The target is a TLDc domain-containing protein from Glomeraceae.

Target sequence: MFHNKCDNKGATIVVAKIANSESIVGGYNPLQWDASDQDKSTYDSFIYLITDEKNIETAKIGYSNGNKYSIRNFSNRGPGFGGGPNLYRDRKGPWHSSFDNYYSSYPEIDDIPVRFEVDDYEVFQVIKK

Starting minibinder sequence: QRDREDREANARALLALAAGGPGRSTEEERRERQRDRERRLRELEEELGLDEEDSEEYEFENLYSSSEDAPPRSVTFRIPRQ

This is the structural model for those sequences.
């Protein structure tokens, strides 16, 4: 479903509500998703964690370092951000977040659970008018 | 330096959109969340002092929701020109 709806739509933002939590996690892909099984590099992508929706200034944002894993287009997975992995949705639905000094594209955001379910996630197309 | 400031403004706008999160809510709660997103984006435009000559207009359109079939309404806002 993700690829059927979101592939080849340009820049997108992923918004995921962590189950049993007030936290929102996600990422911005300025390029586009596809099912190529190929990674893409960009300095302009980021991942984020919002723990207090009433105080956005406390949100944590991590920008890509531009390495080759910035955006991961796995045909059999959901959205993928970074090596290590930094943040991705597995084929069956659990999300994963970890950090590796060597492979990661994004800085470590400590408060993101290593493996979690979400209540829901949404993908928005970002359209420059 | 200007490019960095533009990237930060873009990120803040995207976070203002994201702050409402996906909903397991009634239609009324979803509508209120959409209004809150629009309000936060307008407040950001005022904080940044954006005018039409120095800004670009963006639209957010829901492509996919893992638990909902109907997309939410789009919202537009302005950020510094890149």
């Amino acid at each position: 479903m993700f690829h059927n709806k979101c592939d080849n739509k340009g820049a997108t933002i992923v918004v995921a509500k962590i189950a049993n939590s007030e936290s929102i996690v996600g990422g911005y892909n300025p390029l586009q998703w596809d099912a190529s099984d190929q990674d893409k590099s960009t300095y302009d992508s980021f991942i984020y964690l919002i723990t207090d929706e009433k105080n956005i200034e406390t949100a944590k944002i991590g920008y890509s370092n531009g390495n080759k894993y910035s955006i991961r287009n796995f045909s059999n997975r959901g959205p993928g951000f970074g090596g290590g992995p930094n943040l991705y949705r597995d084929r069956k639905g659990p999300w994963h977040s970890s950090f590796d000094n060597y492979y990661s594209s994004y800085p470590e955001i400590d408060d993101i659970p290593v493996r979690f379910e979400v209540d829901d996630y949404e993908v928005f197309q970002v359209i420059k008018k | 330096q200007r490019d960095r400031e533009d990237r930060e403004a873009n990120a803040r706008a995207l976070l203002a959109l994201a702050a409402g999160g996906p909903g397991r809510s009634t239609e009324e709660e979803r509508r209120e969340r959409q209004r809150d997103r629009e309000r936060r984006l307008r407040e950001l435009e005022e904080e940044l002092g954006l005018d039409e000559e120095d800004s670009e207009e963006y639209e957010f359109e829901n492509l996919y929701s893992s638990s909902e079939d109907a997309p939410p309404r789009s919202v537009t806002f302005r950020i510094p020109r890149q």

All structures and outcomes here are computed predictions about the binding interface, not measurements.

How does Leu14Ala alter the binder's interaction with the target? The predicted interaction is enhanced, and this mutant becomes the running best. In the binder's first helix, leucine lies against target Ile13, Tyr28 and Phe46; alanine gives up only Tyr28. Binder Ala11, Leu15 and Leu17 gain contacts, so the smaller side chain may let the helix settle more snugly.

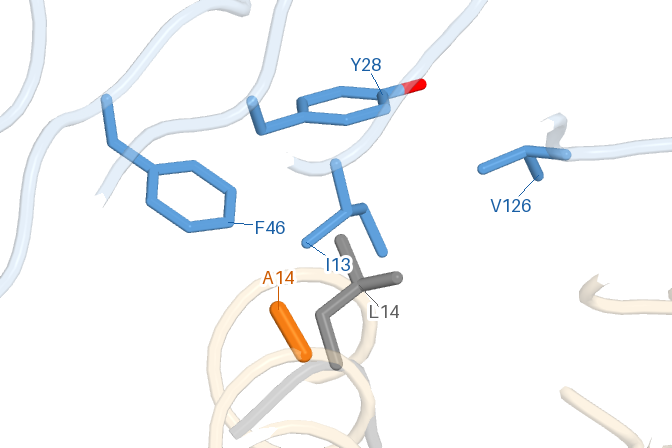
Leu14Ala beside target Ile13, Tyr28 and Phe46, with the old side chain gray, the new one orange and target residues blue. Throughout, dashed lines are the polar contacts of just the one model drawn; the discussion ignores those that don't recur across predictions.

What does Glu61Arg do to the interaction? Nothing notable is predicted, so the running best stands. Either residue in this binder strand makes a backbone hydrogen bond with target Gln125 and rests against target Ile127. Backbone pairing needs no particular charge, which may explain why the reversal is tolerated.

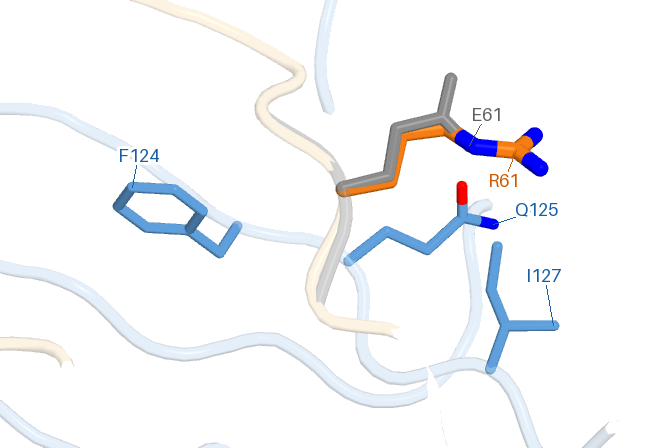
Glu61Arg beside target Phe124, Gln125 and Ile127.

Does Ala11Lys outperform the running best? No, it is predicted to underperform. Alanine in the first helix nestles against target Phe46, Ile61 and Tyr63. Lysine loses Tyr63, and binder Leu15 and Ala18 also shed contacts. Despite new polar contacts elsewhere, a long, charged side chain seems to suit this hydrophobic patch poorly.

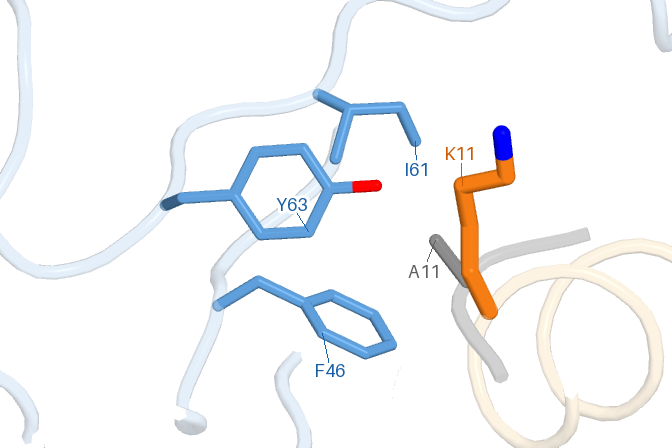
Ala11Lys beside target Phe46, Ile61 and Tyr63.

Do Gly23Ile and Glu68Asp together firm up or reduce the binder's hold? The modelled hold is reduced. Both sit in loops: the backbone hydrogen bond at position 23 shifts from target Asp120 to Glu122, while position 68 has no lasting contact before or after. Losing glycine's flexibility may matter, but neither change is tested alone.

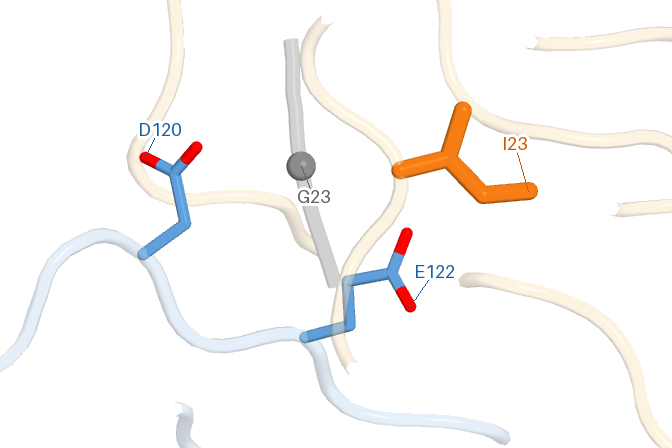
Gly23Ile beside target Asp120 and Glu122.

What is the likely effect of Glu61Leu? No real difference in binding is expected. Leucine preserves the strand's backbone bond to target Gln125 and its contact with Ile127, although binder Tyr58 slips off target Val126. A hydrophobic side chain apparently offers no more here than a charged one.

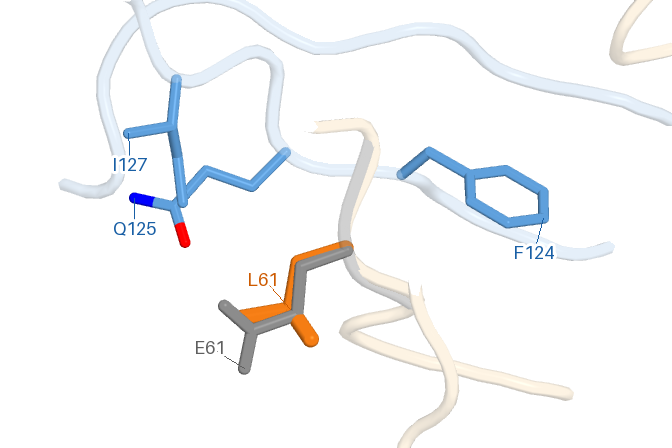
Glu61Leu beside target Phe124, Gln125 and Ile127.

Is the mutant with Gly20Ala and Glu61Arg predicted to bind more strongly? No, it appears comparable and is not kept. The loop glycine grazes target Ile24 and Glu53, whereas alanine has no steady partner. Arg61 maintains the strand contacts but approaches the target's positive Lys129, while binder Arg40 gains a salt bridge to target Glu53. These effects may be small or may cancel.

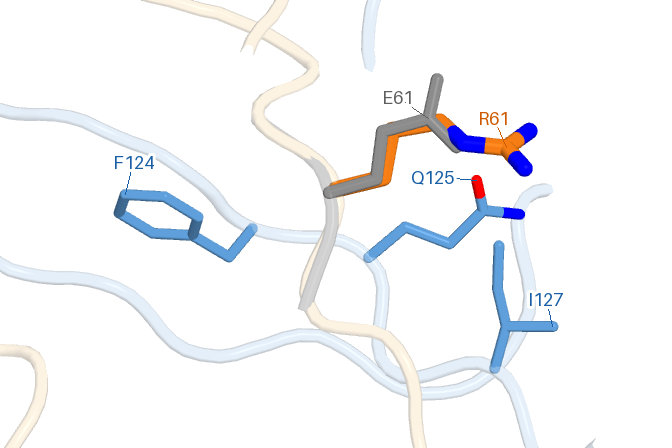
Glu61Arg in the double mutant, with target Phe124, Gln125 and Ile127.

How does Leu63Arg alter the interaction? It leaves the computed interaction about the same. This strand leucine touches target Cys6, Lys9 and Gln125; arginine retains only the Gln125 packing and brings its positive charge near Lys9. The backbone bond to target Val123 survives, perhaps explaining why the losses cost so little.

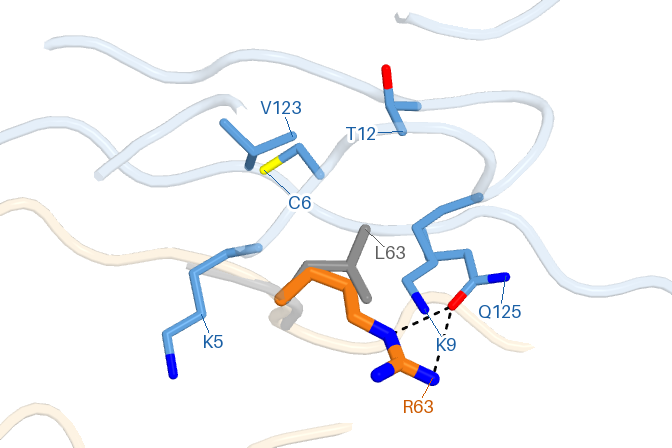
Leu63Arg among target Cys6, Lys9, Val123 and Gln125.

What does Phe60Pro do to the interaction? It is predicted to loosen it greatly. Phenylalanine reaches from the strand onto target Ile13, Phe124 and Val126. The mutant cannot be placed reliably on the target, so its contacts are unknown. Proline removes the aromatic ring and restricts the backbone, plausibly harming both the packing and the strand's shape.

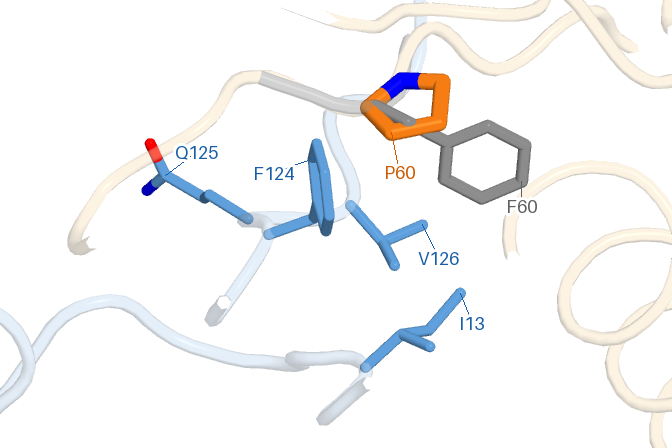
Phe60Pro with target Ile13, Phe124, Gln125 and Val126.

Does Pro72Leu outperform the running best? No, predicted performance is on par. Both residues at this loop position merely brush target Glu122. A few contacts shift elsewhere, but the site seems too peripheral for a larger hydrophobic side chain to help.

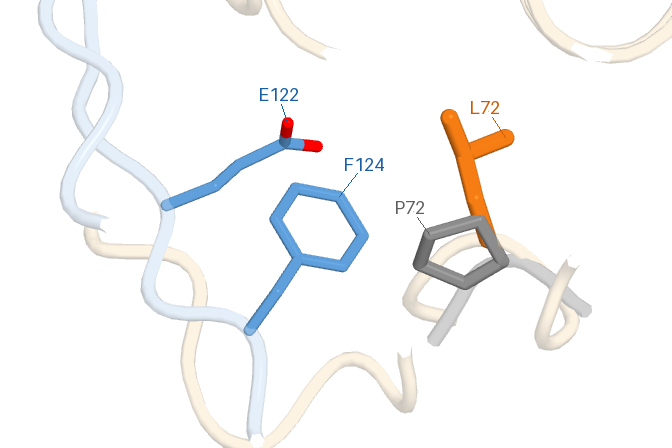
Pro72Leu near target Glu122 and Phe124.

Do Ala19Ile and Glu57Trp together firm up or reduce the hold? The computed hold is reduced. Position 19, just past the first helix, only skims the target with either residue, and tryptophan in the strand keeps glutamate's backbone bond and packing with target Lys129. Binder Ala11 and Leu15 both lose target Ile61, suggesting that the helix shifts unfavorably despite gains elsewhere along it.

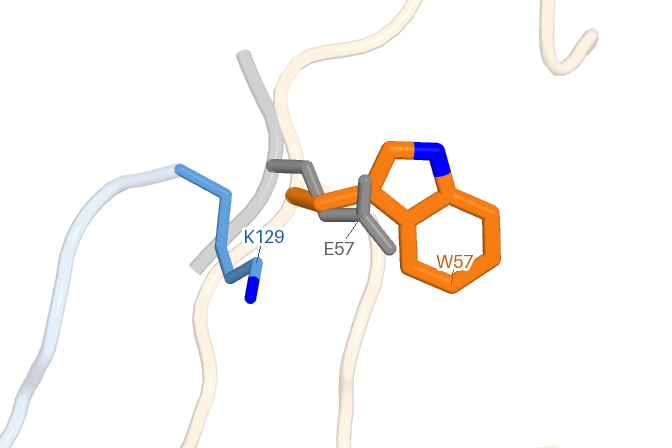
Glu57Trp beside target Lys129.

What is the likely effect of Ala19Ile alone? A loss in binding is predicted, even without the tryptophan. Alanine lightly touches target Ile24, Ile50, Glu53 and Ile56, whereas isoleucine settles against Ile56. The neighboring helix trades contacts, with binder Ala11, Leu15 and Ala18 losing target Tyr63, Ile61 and Val15, respectively. The branched side chain may gain its packing at the helix's expense.

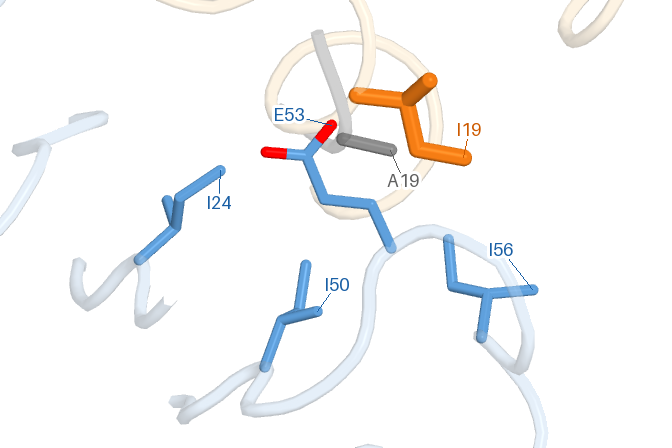
Ala19Ile among target Ile24, Ile50, Glu53 and Ile56.

Is Tyr58Leu predicted to bind more strongly? Yes, far more strongly, and it joins Leu14Ala in the running best. Both side chains extend from the strand onto target Val126 and Lys128. Binder Glu59 gains packing with target Ile127, while binder Glu56 loses its salt bridge to target Lys128. Leucine may fit the nonpolar surface better, but the contacts do not explain so large a gain.

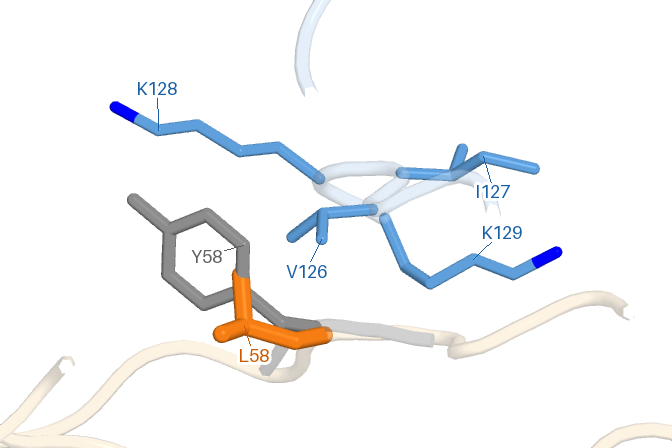
Tyr58Leu beside target Val126, Ile127, Lys128 and Lys129.

How do Asn62Thr and Ser67Asp alter the interaction? The modelled interaction is enhanced, and both enter the running best. In the strand, asparagine hydrogen-bonds to target Glu122 and lies against Phe124, whereas threonine only grazes Val123 and Phe124. In the following loop, aspartate keeps the backbone bond to target Asp120 but trades serine's side-chain bond for a nearby like charge. These contacts do not account for the gain. Threonine's preference for strands might contribute, but neither change is isolated.

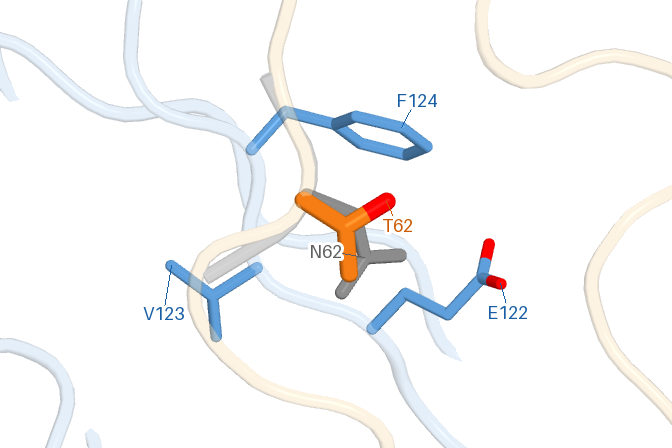
Asn62Thr beside target Glu122, Val123 and Phe124.

What does Ala18Gly do to the interaction? It greatly loosens the predicted interaction. Alanine's methyl group, at the end of the first helix, sits against target Val15 and Tyr48; glycine makes no lasting contact. Binder Gly20 and Asp67 also lose backbone bonds to the target. Removing the methyl probably leaves a gap and may fray the helix.

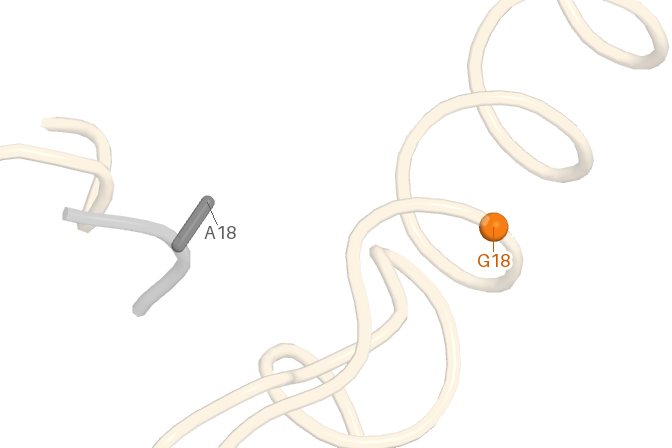
Ala18Gly, with the old binder overlaid on the new pose and no target residue close enough to draw.

Does Leu58Tyr outperform the running best? No, it is predicted to underperform by a wide margin, so leucine stays. The restored tyrosine touches target Lys128 but lacks leucine's contact with Val126. Swaps in both directions now suggest that this strand site prefers the smaller aliphatic side chain to the aromatic ring.

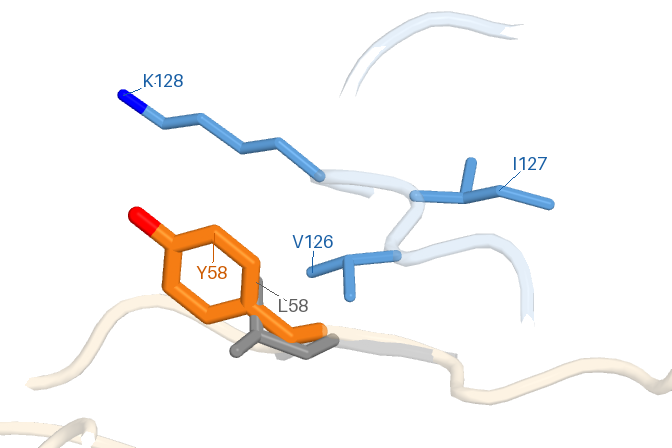
Leu58Tyr beside target Val126, Ile127 and Lys128.

Do Gly20Pro and Glu61Arg together firm up or reduce the hold? The predicted hold is sharply reduced. Proline loses the loop glycine's backbone bond to target Glu53. Arginine keeps the bond to target Gln125, adds packing with Ile127 and nears the like-charged Lys129. Because Glu61Arg is tolerated in earlier mutants, the rigid proline is the likelier cause, though it is not tested alone.

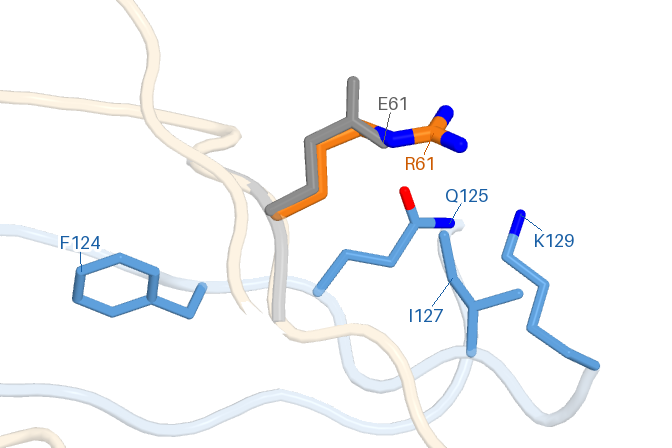
Glu61Arg beside target Phe124, Gln125, Ile127 and Lys129.

The best design overall carries Leu14Ala, Tyr58Leu, Asn62Thr and Ser67Asp. It is predicted to bind far better than the start, with a confidently modelled interface.

Final sequence: QRDREDREANARAALALAAGGPGRSTEEERRERQRDRERRLRELEEELGLDEEDSEELEFETLYSSDEDAPPRSVTFRIPRQ

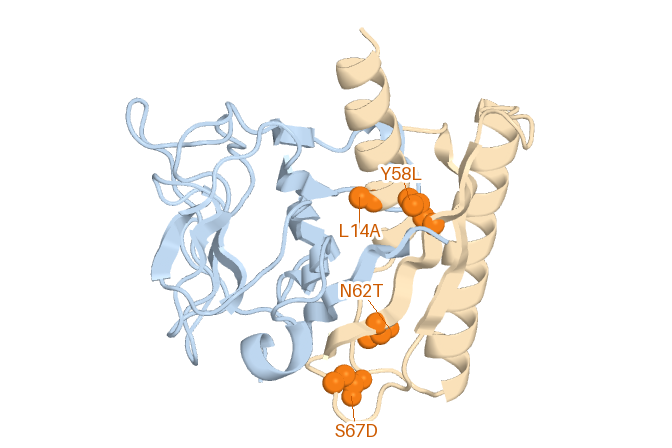
The whole final complex, with the target pale blue, the binder pale orange and side chains that differ from the start as orange spheres.

What, then, does this target want? The predictions favor a helix lying close against its hydrophobic surface, with alanines at binder positions 11, 14 and 18 and leucines at 15 and 17. They also favor a strand pairing with the target backbone from Val123 to Lys129. Along that strand, binder Leu58 and Phe60 cover target Val126 and its neighbors, while binder Tyr64 adds packing. Binder Thr62 and Asp67 are favored as a pair, and positions 61, 63 and 72 tolerate the replacements tried.

In the binder, the predictions argue against lysine at 11, glycine at 18, isoleucine at 19, tyrosine at 58 and proline at 60. Less certainly, they favor keeping loop positions 20 and 23 small and flexible.